# Substitutions in a nanobody against molybdopterin adenylyltransferase

How should a binder cover a surface where acidic side chains lie beside exposed hydrocarbon? Burying nonpolar atoms generally helps, but stripping water from a charged group is costly unless a partner takes its place. This site on a betaproteobacterial molybdopterin adenylyltransferase posed that problem across a helix and the neighbouring strand and loop.

Target sequence: MTTPTPNQANAQANAQANEQAPKQANEHAQRQPRKHPDEIVIGLVSISDRAATGVYEDKGIPALQEWLGAALSSPWQVVTRLIQDDAPTISATLIELVDEVGCDLVLTTGGTGPARRDVTPEATLAVATKDMPGFGEQMRQISLNFVPTAILSRQVAVIRETAAHAALIINLPGQPKSIKETLEGLREADPGGTVKVPGIFAAVPYCIDLIGGPYVETNAEVVKAFRPKSAQRAPRPA

Starting nanobody (VHH) sequence: EVQLVESGGGLVQAGGSLRLSCVASGITLDNRVLAWYRQPPGNERDWVATIYKELLMYADSVKGRFTVSRDNAKNTLYLQMNSLEPEDTATYYCWDVRENIWGQGTLVTVSS

Folding the sequences together gives this model.
Amino acid sequence: MTTPTPNQANAQANAQANEQAPKQANEHAQRQPRKHPDEIVIGLVSISDRAATGVYEDKGIPALQEWLGAALSSPWQVVTRLIQDDAPTISATLIELVDEVGCDLVLTTGGTGPARRDVTPEATLAVATKDMPGFGEQMRQISLNFVPTAILSRQVAVIRETAAHAALIINLPGQPKSIKETLEGLREADPGGTVKVPGIFAAVPYCIDLIGGPYVETNAEVVKAFRPKSAQRAPRPA
Amino acid sequence: EVQLVESGGGLVQAGGSLRLSCVASGITLDNRVLAWYRQPPGNERDWVATIYKELLMYADSVKGRFTVSRDNAKNTLYLQMNSLEPEDTATYYCWDVRENIWGQGTLVTVSS
């Protein structure tokens, strides 16, 4: 890898000098080729002092892996981390997952409330190149259907982009049952069962497209990914 | 099998120095997030320092006194502790974030 100066300890976005890479087929960051062009690499980060030290069994990562297995119909793999609620460790972990491991998407759980040790949003913003405020707004809108205290949650989403790669990083709610609701959204009970409140994962595949990542497909019975007509890929040949 | 083994702890007078070592087996330490934590007697485990490549981060309570480093040839993470104070008394642990593996710990006692 390189010797670049990380920006974690200073709570400052990592300002990287762009590095020119060999030409690639996309217009975005110069990504490394994948064996399967559609394969998404997903980082799952559980942030919990008690789980990381073995006091409690982490339930966040297993819930995410189960949901992803049901939701994704294109190739995927996961890389997991279980860490304590320390902002420098969180930021360093996010950088490693994006810059070294090459994750296209990183999903975190834990550390998004108002308590003293809830620092995941700050650690996430410290490594960002762009804020993506709509994800946090939508997650709180979904949760408000269940509890008025949803406004206490401080989840953010960001893009981290370097000369070689780009990734979407999303803080998810800390509770496992809330993870599914957040990702899938809520459906009306009315005739037709239409989507009442869209889940955030409906927007994730297209966001990954826009930052130069793989073409992710989903099982529409779990969550239907939205793309405008011009961004839809032709049906795959048999 | 991934293992981390700390050593170098002991009894030291206030103002003194110690260097802790954490030897890894089953992994190589380059390009990993590694950390030192400490657990004072009767207290929770506290973050001390994190290293990732050239990124070095320290808790405010140890900044300027402690230095984290690694030696990739010896597969060893170090914590140099200078100007030790009685408040630094704790069991010190190294931690590999990727595998979520902790060492067994090494006790540092700083007497006044």
């Amino acid at each position: 890898m390189t010797t670049p100066t990380p920006n974690q300890a200073n709570a400052q976005a990592n300002a990287q000098a762009n590095e020119q890479a060999p030409k690639q087929a996309n217009e975005h960051a110069q990504r490394q080729p994948r064996k399967h062009p559609d394969e998404i690499v997903i980082g799952l980060v559980s942030i919990s002092d008690r789980a990381a030290t073995g006091v409690y069994e982490d339930k966040g990562i297993p819930a995410l892996q189960e949901w992803l297995g049901a939701a994704l119909s294109s190739p995927w793999q996961v890389v997991t981390r279980l860490i304590q609620d320390d902002a420098p460790t969180i930021s360093a972990t996010l950088i490693e997952l994006v810059d070294e491991v090459g994750c296209d998407l990183v999903l975190t759980t834990g550390g998004t409330g108002p308590a003293r040790r809830d620092v995941t949003p700050e650690a996430t913003l410290a490594v960002a190149t762009k804020d993506m405020p709509g994800f946090g707004e939508q997650m709180r809108q979904i949760s408000l259907n269940f509890v008025p205290t949803a406004i206490l949650s401080r989840q953010v989403a960001v893009i981290r982009e370097t000369a070689a790669h780009a990734a979407l990083i999303i803080n998810l709610p800390g509770q496992p049952k809330s993870i599914k609701e957040t990702l899938e959204g809520l459906r009306e009970a009315d005739p037709g069962g239409t989507v009442k409140v869209p889940g955030i994962f409906a927007a994730v595949p297209y966001c990954i497209d826009l930052i130069g990542g793989p073409y992710v497909e989903t099982n529409a019975e779990v969550v239907k990914a939205f793309r405008p007509k011009s961004a839809q890929r032709a049906p795959r040949p048999a | 099998e991934v293992q981390l083994v700390e050593s170098g702890g002991g009894l030291v007078q206030a103002g003194g120095s110690l260097r802790l070592s954490c030897v890894a087996s089953g992994i190589t330490l380059d390009n990993r997030v590694l950390a030192w934590y400490r657990q004072p007697p009767g207290n929770e485990r506290d973050w001390v320092a994190t290293i990732y490549k050239e990124l070095l981060m320290y808790a405010d309570s140890v900044k300027g006194r402690f230095t984290v480093s690694r030696d990739n040839a010896k597969n060893t993470l170090y914590l140099q502790m200078n100007s030790l104070e009685p408040e630094d008394t704790a069991t010190y642990y190294c931690w590999d974030v990727r595998e979520n593996i902790w060492g067994q710990g090494t006790l540092v006692t700083v007497s006044s």

All structures and binding effects described here were inferred by computation, and none was measured. A script chose each substitution and applied it to the incumbent, meaning the best design so far. Residues are numbered sequentially along each chain, without an antibody numbering scheme.

## V33N

The binder's V33, in CDR1, rested against A92 and E96 on the target helix. Replacing it with asparagine was strongly disfavored by the calculation. The variant could not be placed reliably, so its contacts were unknown. An amide probably paid too much to shed water where valine had supplied a nonpolar surface.

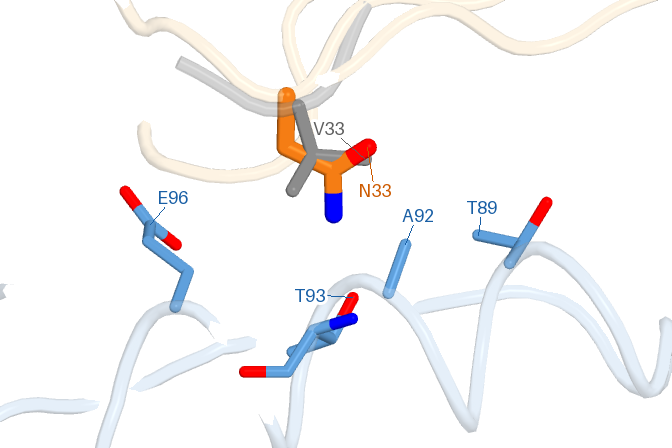
V33N laid onto the earlier pose, with the old side chain in gray, the new one in orange, and target T89, A92, T93 and E96 in blue. In every panel, a dashed line is a polar contact in that particular model; the text follows the consensus of the predictions, so the two can differ.

## K53E

This substitution reversed the charge of K53 in CDR2, which formed a salt bridge with target E100. Predicted affinity was lower than for the starting design. No dependable binding geometry emerged, but exchanging an attractive pair for two neighbouring carboxylates was a likely cause.

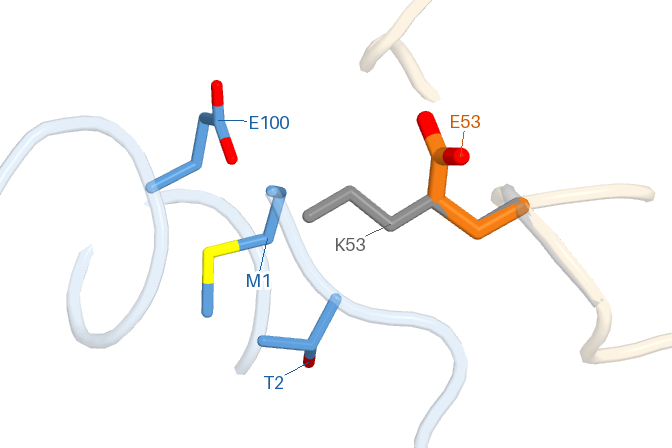
K53E superimposed on the earlier pose, near target M1, T2 and E100.

## R98W

R98 in CDR3 made a salt bridge to target E96 while lying against the similarly charged target R81. With tryptophan there, the variant scored far below the incumbent. Its placement was uncertain, though the loss suggested that pairing with E96 was worth more than any relief from repulsion by R81.

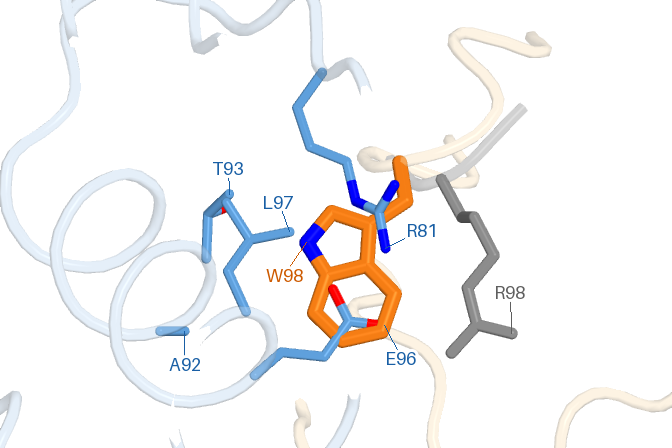
R98W laid onto the earlier pose, with target R81, T93, E96 and L97.

## N31L

Leucine replaced N31 of CDR1, which touched target E100 and hydrogen-bonded to it. The substitution was predicted to destabilize the complex, leaving the starting design as the incumbent. The model gave no trustworthy arrangement. Leucine is close to asparagine in size, but its hydrocarbon tip was presumably a poorer neighbour for a carboxylate.

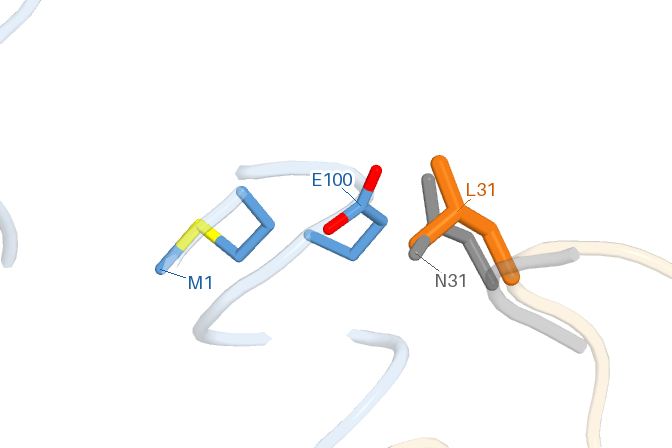
N31L overlaid on the earlier pose, beside target M1 and E100.

## T50I

T50 in CDR2, hydrogen-bonded to target T89, was changed to isoleucine. Predicted affinity was much higher, and the variant became the incumbent.

I50 nestled against target P88 and T89. Elsewhere, binder W95 gained contact with target Q84, and binder D46 came near the like-charged target D86. Isoleucine keeps threonine's branched shape while adding hydrocarbon, so covering the proline ring probably repaid the lost hydrogen bond. Such a bond can be worth little when water would satisfy both partners equally well.

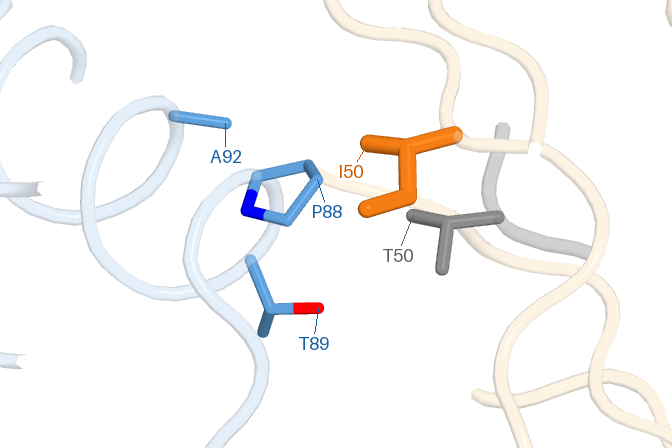
T50I with target P88, T89 and A92.

## L55W

L55 in CDR2 only grazed target I95 before it was enlarged to tryptophan. This variant was inferior by the score. The binder moved, and W55 met target S91, A92 and I95 as well as Q20, A21 and P22, with a hydrogen bond to the Q20 backbone. These added contacts did not explain the loss, although accommodating the ring may have compromised the fit elsewhere.

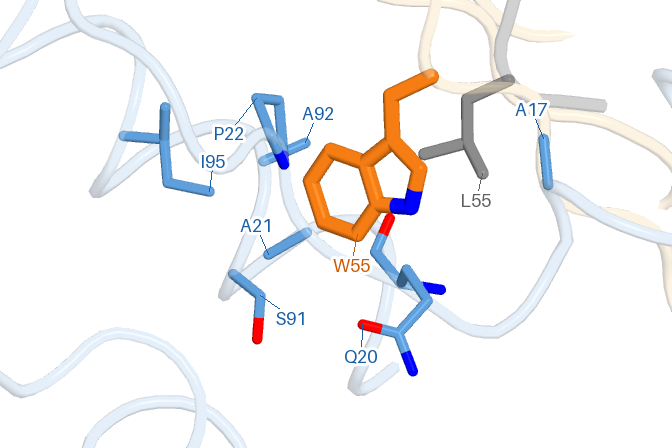
L55W among target Q20, A21, P22, S91, A92 and I95.

## N31Q

In the incumbent, CDR1's N31 still leaned on target E100. Lengthening it to glutamine gave a much lower predicted affinity. Q31 made only glancing contact with target Q30, E96 and E100. Since the amide was retained, polarity alone seemed insufficient here, and the extra methylene may have put that group out of position.

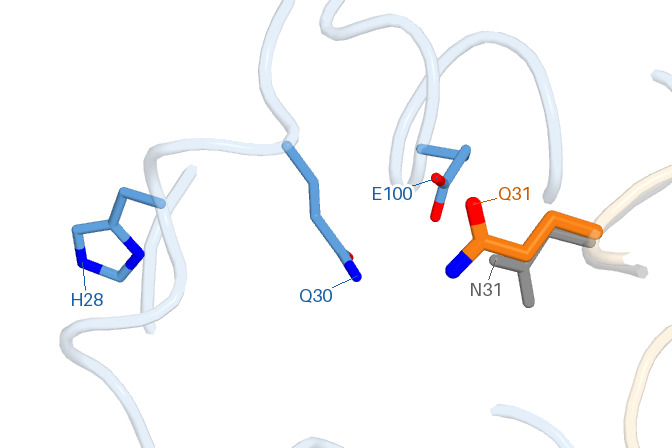
N31Q with target H28, Q30 and E100.

## Y52F

Y52 in CDR2 lay across target I95 and E96, and phenylalanine removed just its hydroxyl. The calculation favored this substitution, which was carried forward with T50I. F52 kept the same partners. The hydroxyl had shown no hydrogen bond to the target, so deleting it plausibly lowered the cost of burying the ring.

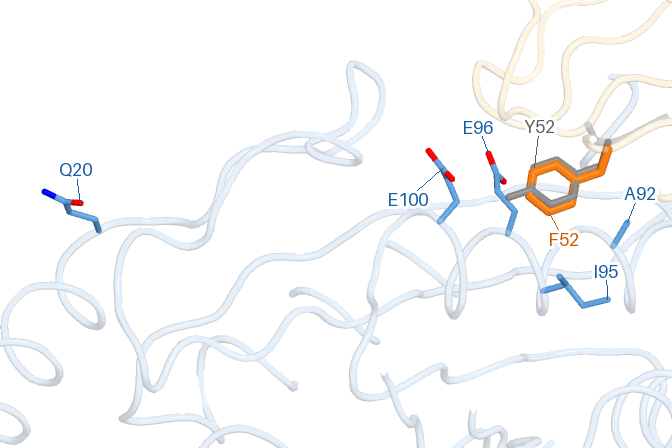
Y52F with target A92, I95, E96 and E100.

## I50Q

Glutamine took the place of I50, the CDR2 residue covering target P88 and T89. The variant scored far below the incumbent and had no well-defined position on the target. A flexible, polar side chain was probably a poor match for a patch that suited compact hydrocarbon.

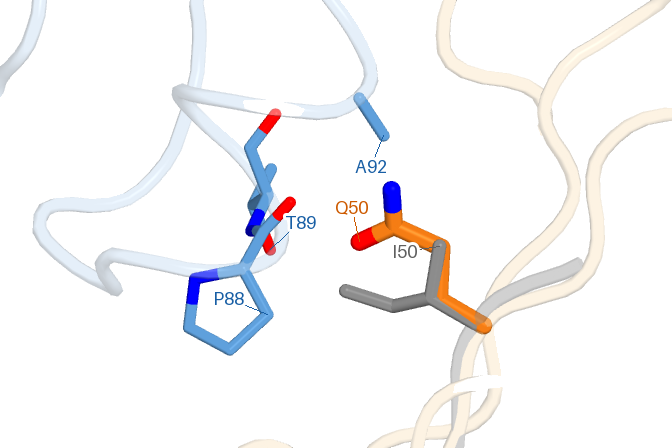
I50Q laid onto the earlier pose, facing target P88, T89 and A92.

## R32I

R32 in CDR1, which merely brushed target E96, became isoleucine. This was predicted to destabilize the complex greatly. The binder shifted, I32 found no lasting partner on the target, and binder F52 picked up target E100. Direct contacts did not account for so large an effect. Arginine may have supported the loop's shape or provided longer-range attraction to the acidic helix.

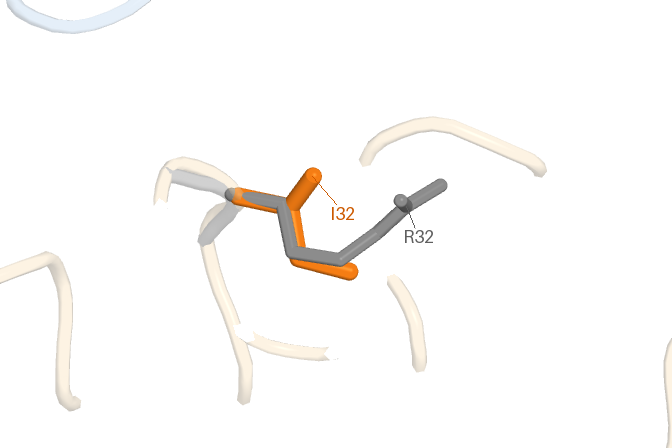
R32I with the old binder laid onto the new pose and no target residue close enough to draw.

## R98M

Methionine offered a long but uncharged replacement for CDR3's R98, which paired with target E96 and touched target R81. Predicted affinity was far lower. In an altered pose, M98 lay against E96 and made a backbone hydrogen bond with target N26. Simply touching the glutamate apparently could not replace balancing its charge.

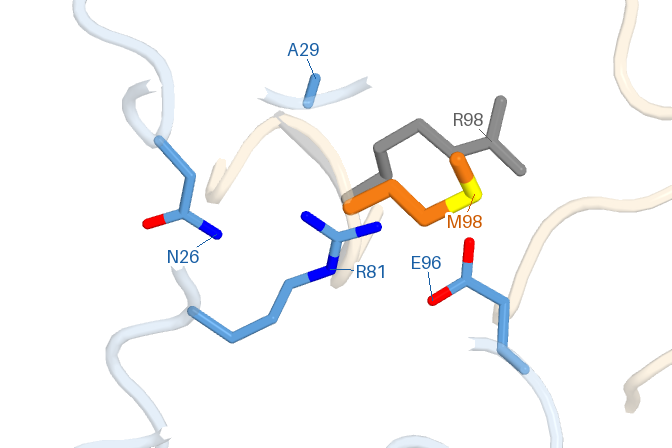
R98M near target N26, A29, R81 and E96, with the old binder laid onto the new pose.

## N31I

Here N31, the CDR1 neighbour of target E100, was exchanged for isoleucine. The variant scored below the incumbent. As the binder repositioned, I31 only skimmed target E96 and E100, while binder N100 gained a hydrogen bond to the backbone of target A52. Taken with leucine and glutamine, this suggested that both asparagine's short reach and its polarity mattered.

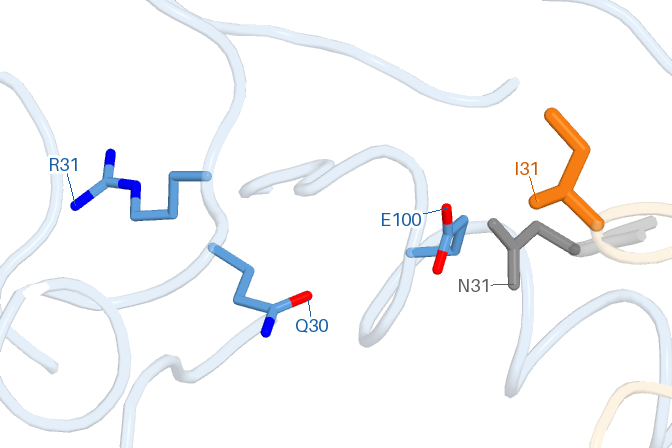
N31I with target Q30, R31 and E100.

## M57W

M57 in CDR2 contacted target P88 and was replaced by tryptophan. The substitution was predicted to stabilize the complex, and it joined T50I and Y52F in the incumbent.

W57 spanned target P88, A92 and I95, which lie on successive turns of the helix. The pose adjusted, bringing binder F52 against target E100 and binder L55 against target I95, while binder W102 lost its hydrogen bond to the backbone of target A52. The broad indole ring likely helped by covering more of this nonpolar stripe than methionine could.

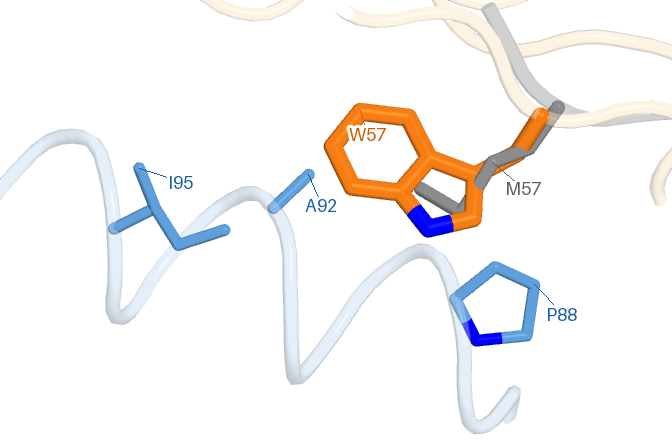
M57W with target P88, A92 and I95.

## N100R

The binder's N100, in CDR3, had only faint contact with target A52 and L82. Arginine at this position was disfavored by the calculation. R100 hydrogen-bonded to target T80 and rested on L82, accompanied by a change of pose. The new contacts left the decline unexplained, though restraining a long, charged side chain may have cost more than they returned.

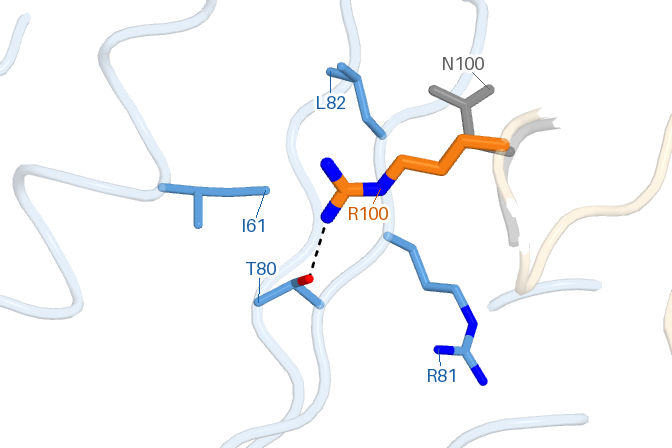
N100R near target I61, T80, R81 and L82, with the old binder superimposed on the new pose.

## I50D

Aspartate was substituted for I50 of CDR2, which still sat on target P88 and T89. The result was far inferior by the score, and its binding mode could not be settled. As with glutamine, nonpolar coverage was probably lost, now with the added penalty of burying a negative charge near an acidic surface.

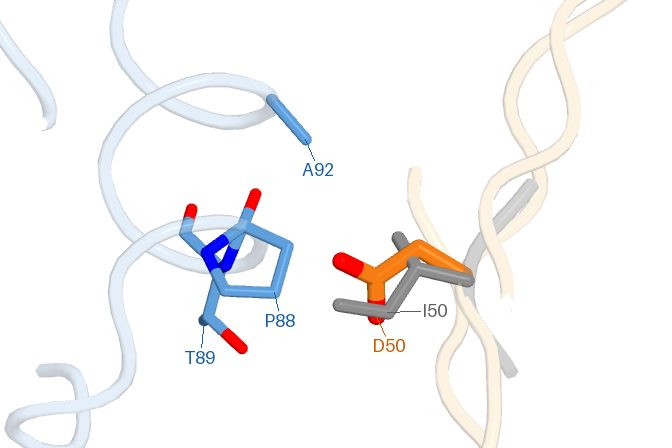
I50D overlaid on the earlier pose, with target P88, T89 and A92.

## F52L

F52 in CDR2, by now touching target I95, E96 and E100, was trimmed to leucine. Predicted affinity was essentially unchanged, and the incumbent kept phenylalanine. In a shifted pose, L52 held on to I95 and E96, while binder K53 made additional contact with E100. Nonpolar bulk therefore seemed to matter more here than aromaticity.

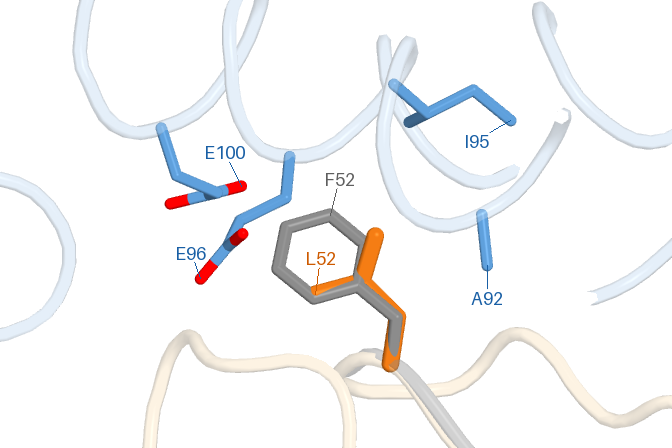
F52L near target A92, I95, E96 and E100, with the old binder laid onto the new pose.

## R98Y

Tyrosine replaced R98 in CDR3, which had kept its salt bridge to target E96 and its contact with target R81. The calculation strongly disfavored the variant. The binder moved, and Y98 lay against R81 with no link to E96. Tryptophan, methionine and tyrosine differ in shape but all lack positive charge, making the lost salt bridge the simplest shared explanation.

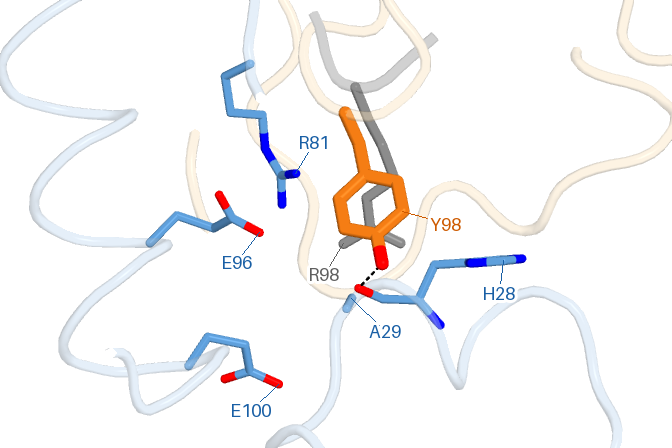
R98Y with target H28, A29, R81, E96 and E100.

## The final design: T50I/Y52F/M57W

The best design overall carried T50I/Y52F/M57W, all in CDR2. It scored far above the starting nanobody, and its interface was modelled with confidence.

Final sequence: EVQLVESGGGLVQAGGSLRLSCVASGITLDNRVLAWYRQPPGNERDWVAIIFKELLWYADSVKGRFTVSRDNAKNTLYLQMNSLEPEDTATYYCWDVRENIWGQGTLVTVSS

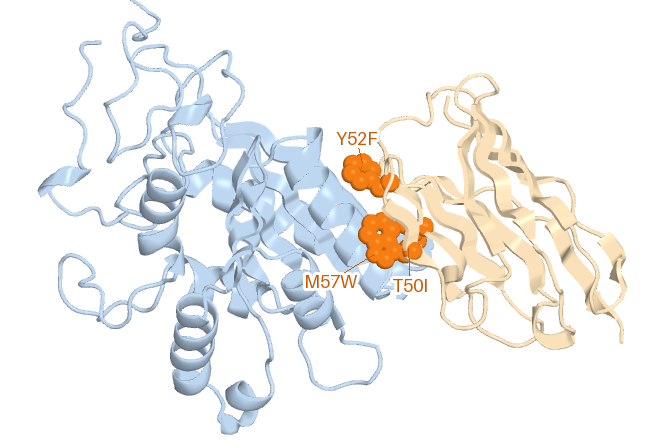
The whole final complex, with the target in pale blue, the binder in pale orange and the T50I/Y52F/M57W side chains as orange spheres.

## What this target wanted from a binder

The predictions favored nonpolar coverage of the target helix around P88, T89, A92 and I95. On the binder, that meant isoleucine at 50, tryptophan at 57, and phenylalanine or leucine at 52, with valine retained at 33.

The acidic residues beside that stripe favored charged or polar partners: binder R98 for target E96, and binder K53 and the short amide of N31 for target E100. Binder R32 was also worth keeping despite its slight contact. The modelled interface further included binder Y37 hydrogen-bonded to target D86 and T89, binder W47 on target D86 and P88, binder W95 on target I83 and T89, and binder W102 on target Q84. Those aromatic positions were never varied, so their preferences remained untested.

The predictions argued against an amide at binder position 33, polar or acidic residues at 50, a negative charge at 53, neutral replacements at 98, and longer or nonpolar residues at 31. They also disfavored tryptophan at 55 and arginine at 100, even though both reached more of the target. Added bulk was favored where it extended an existing contact along the helix's nonpolar face and left the neighbouring salt bridges intact.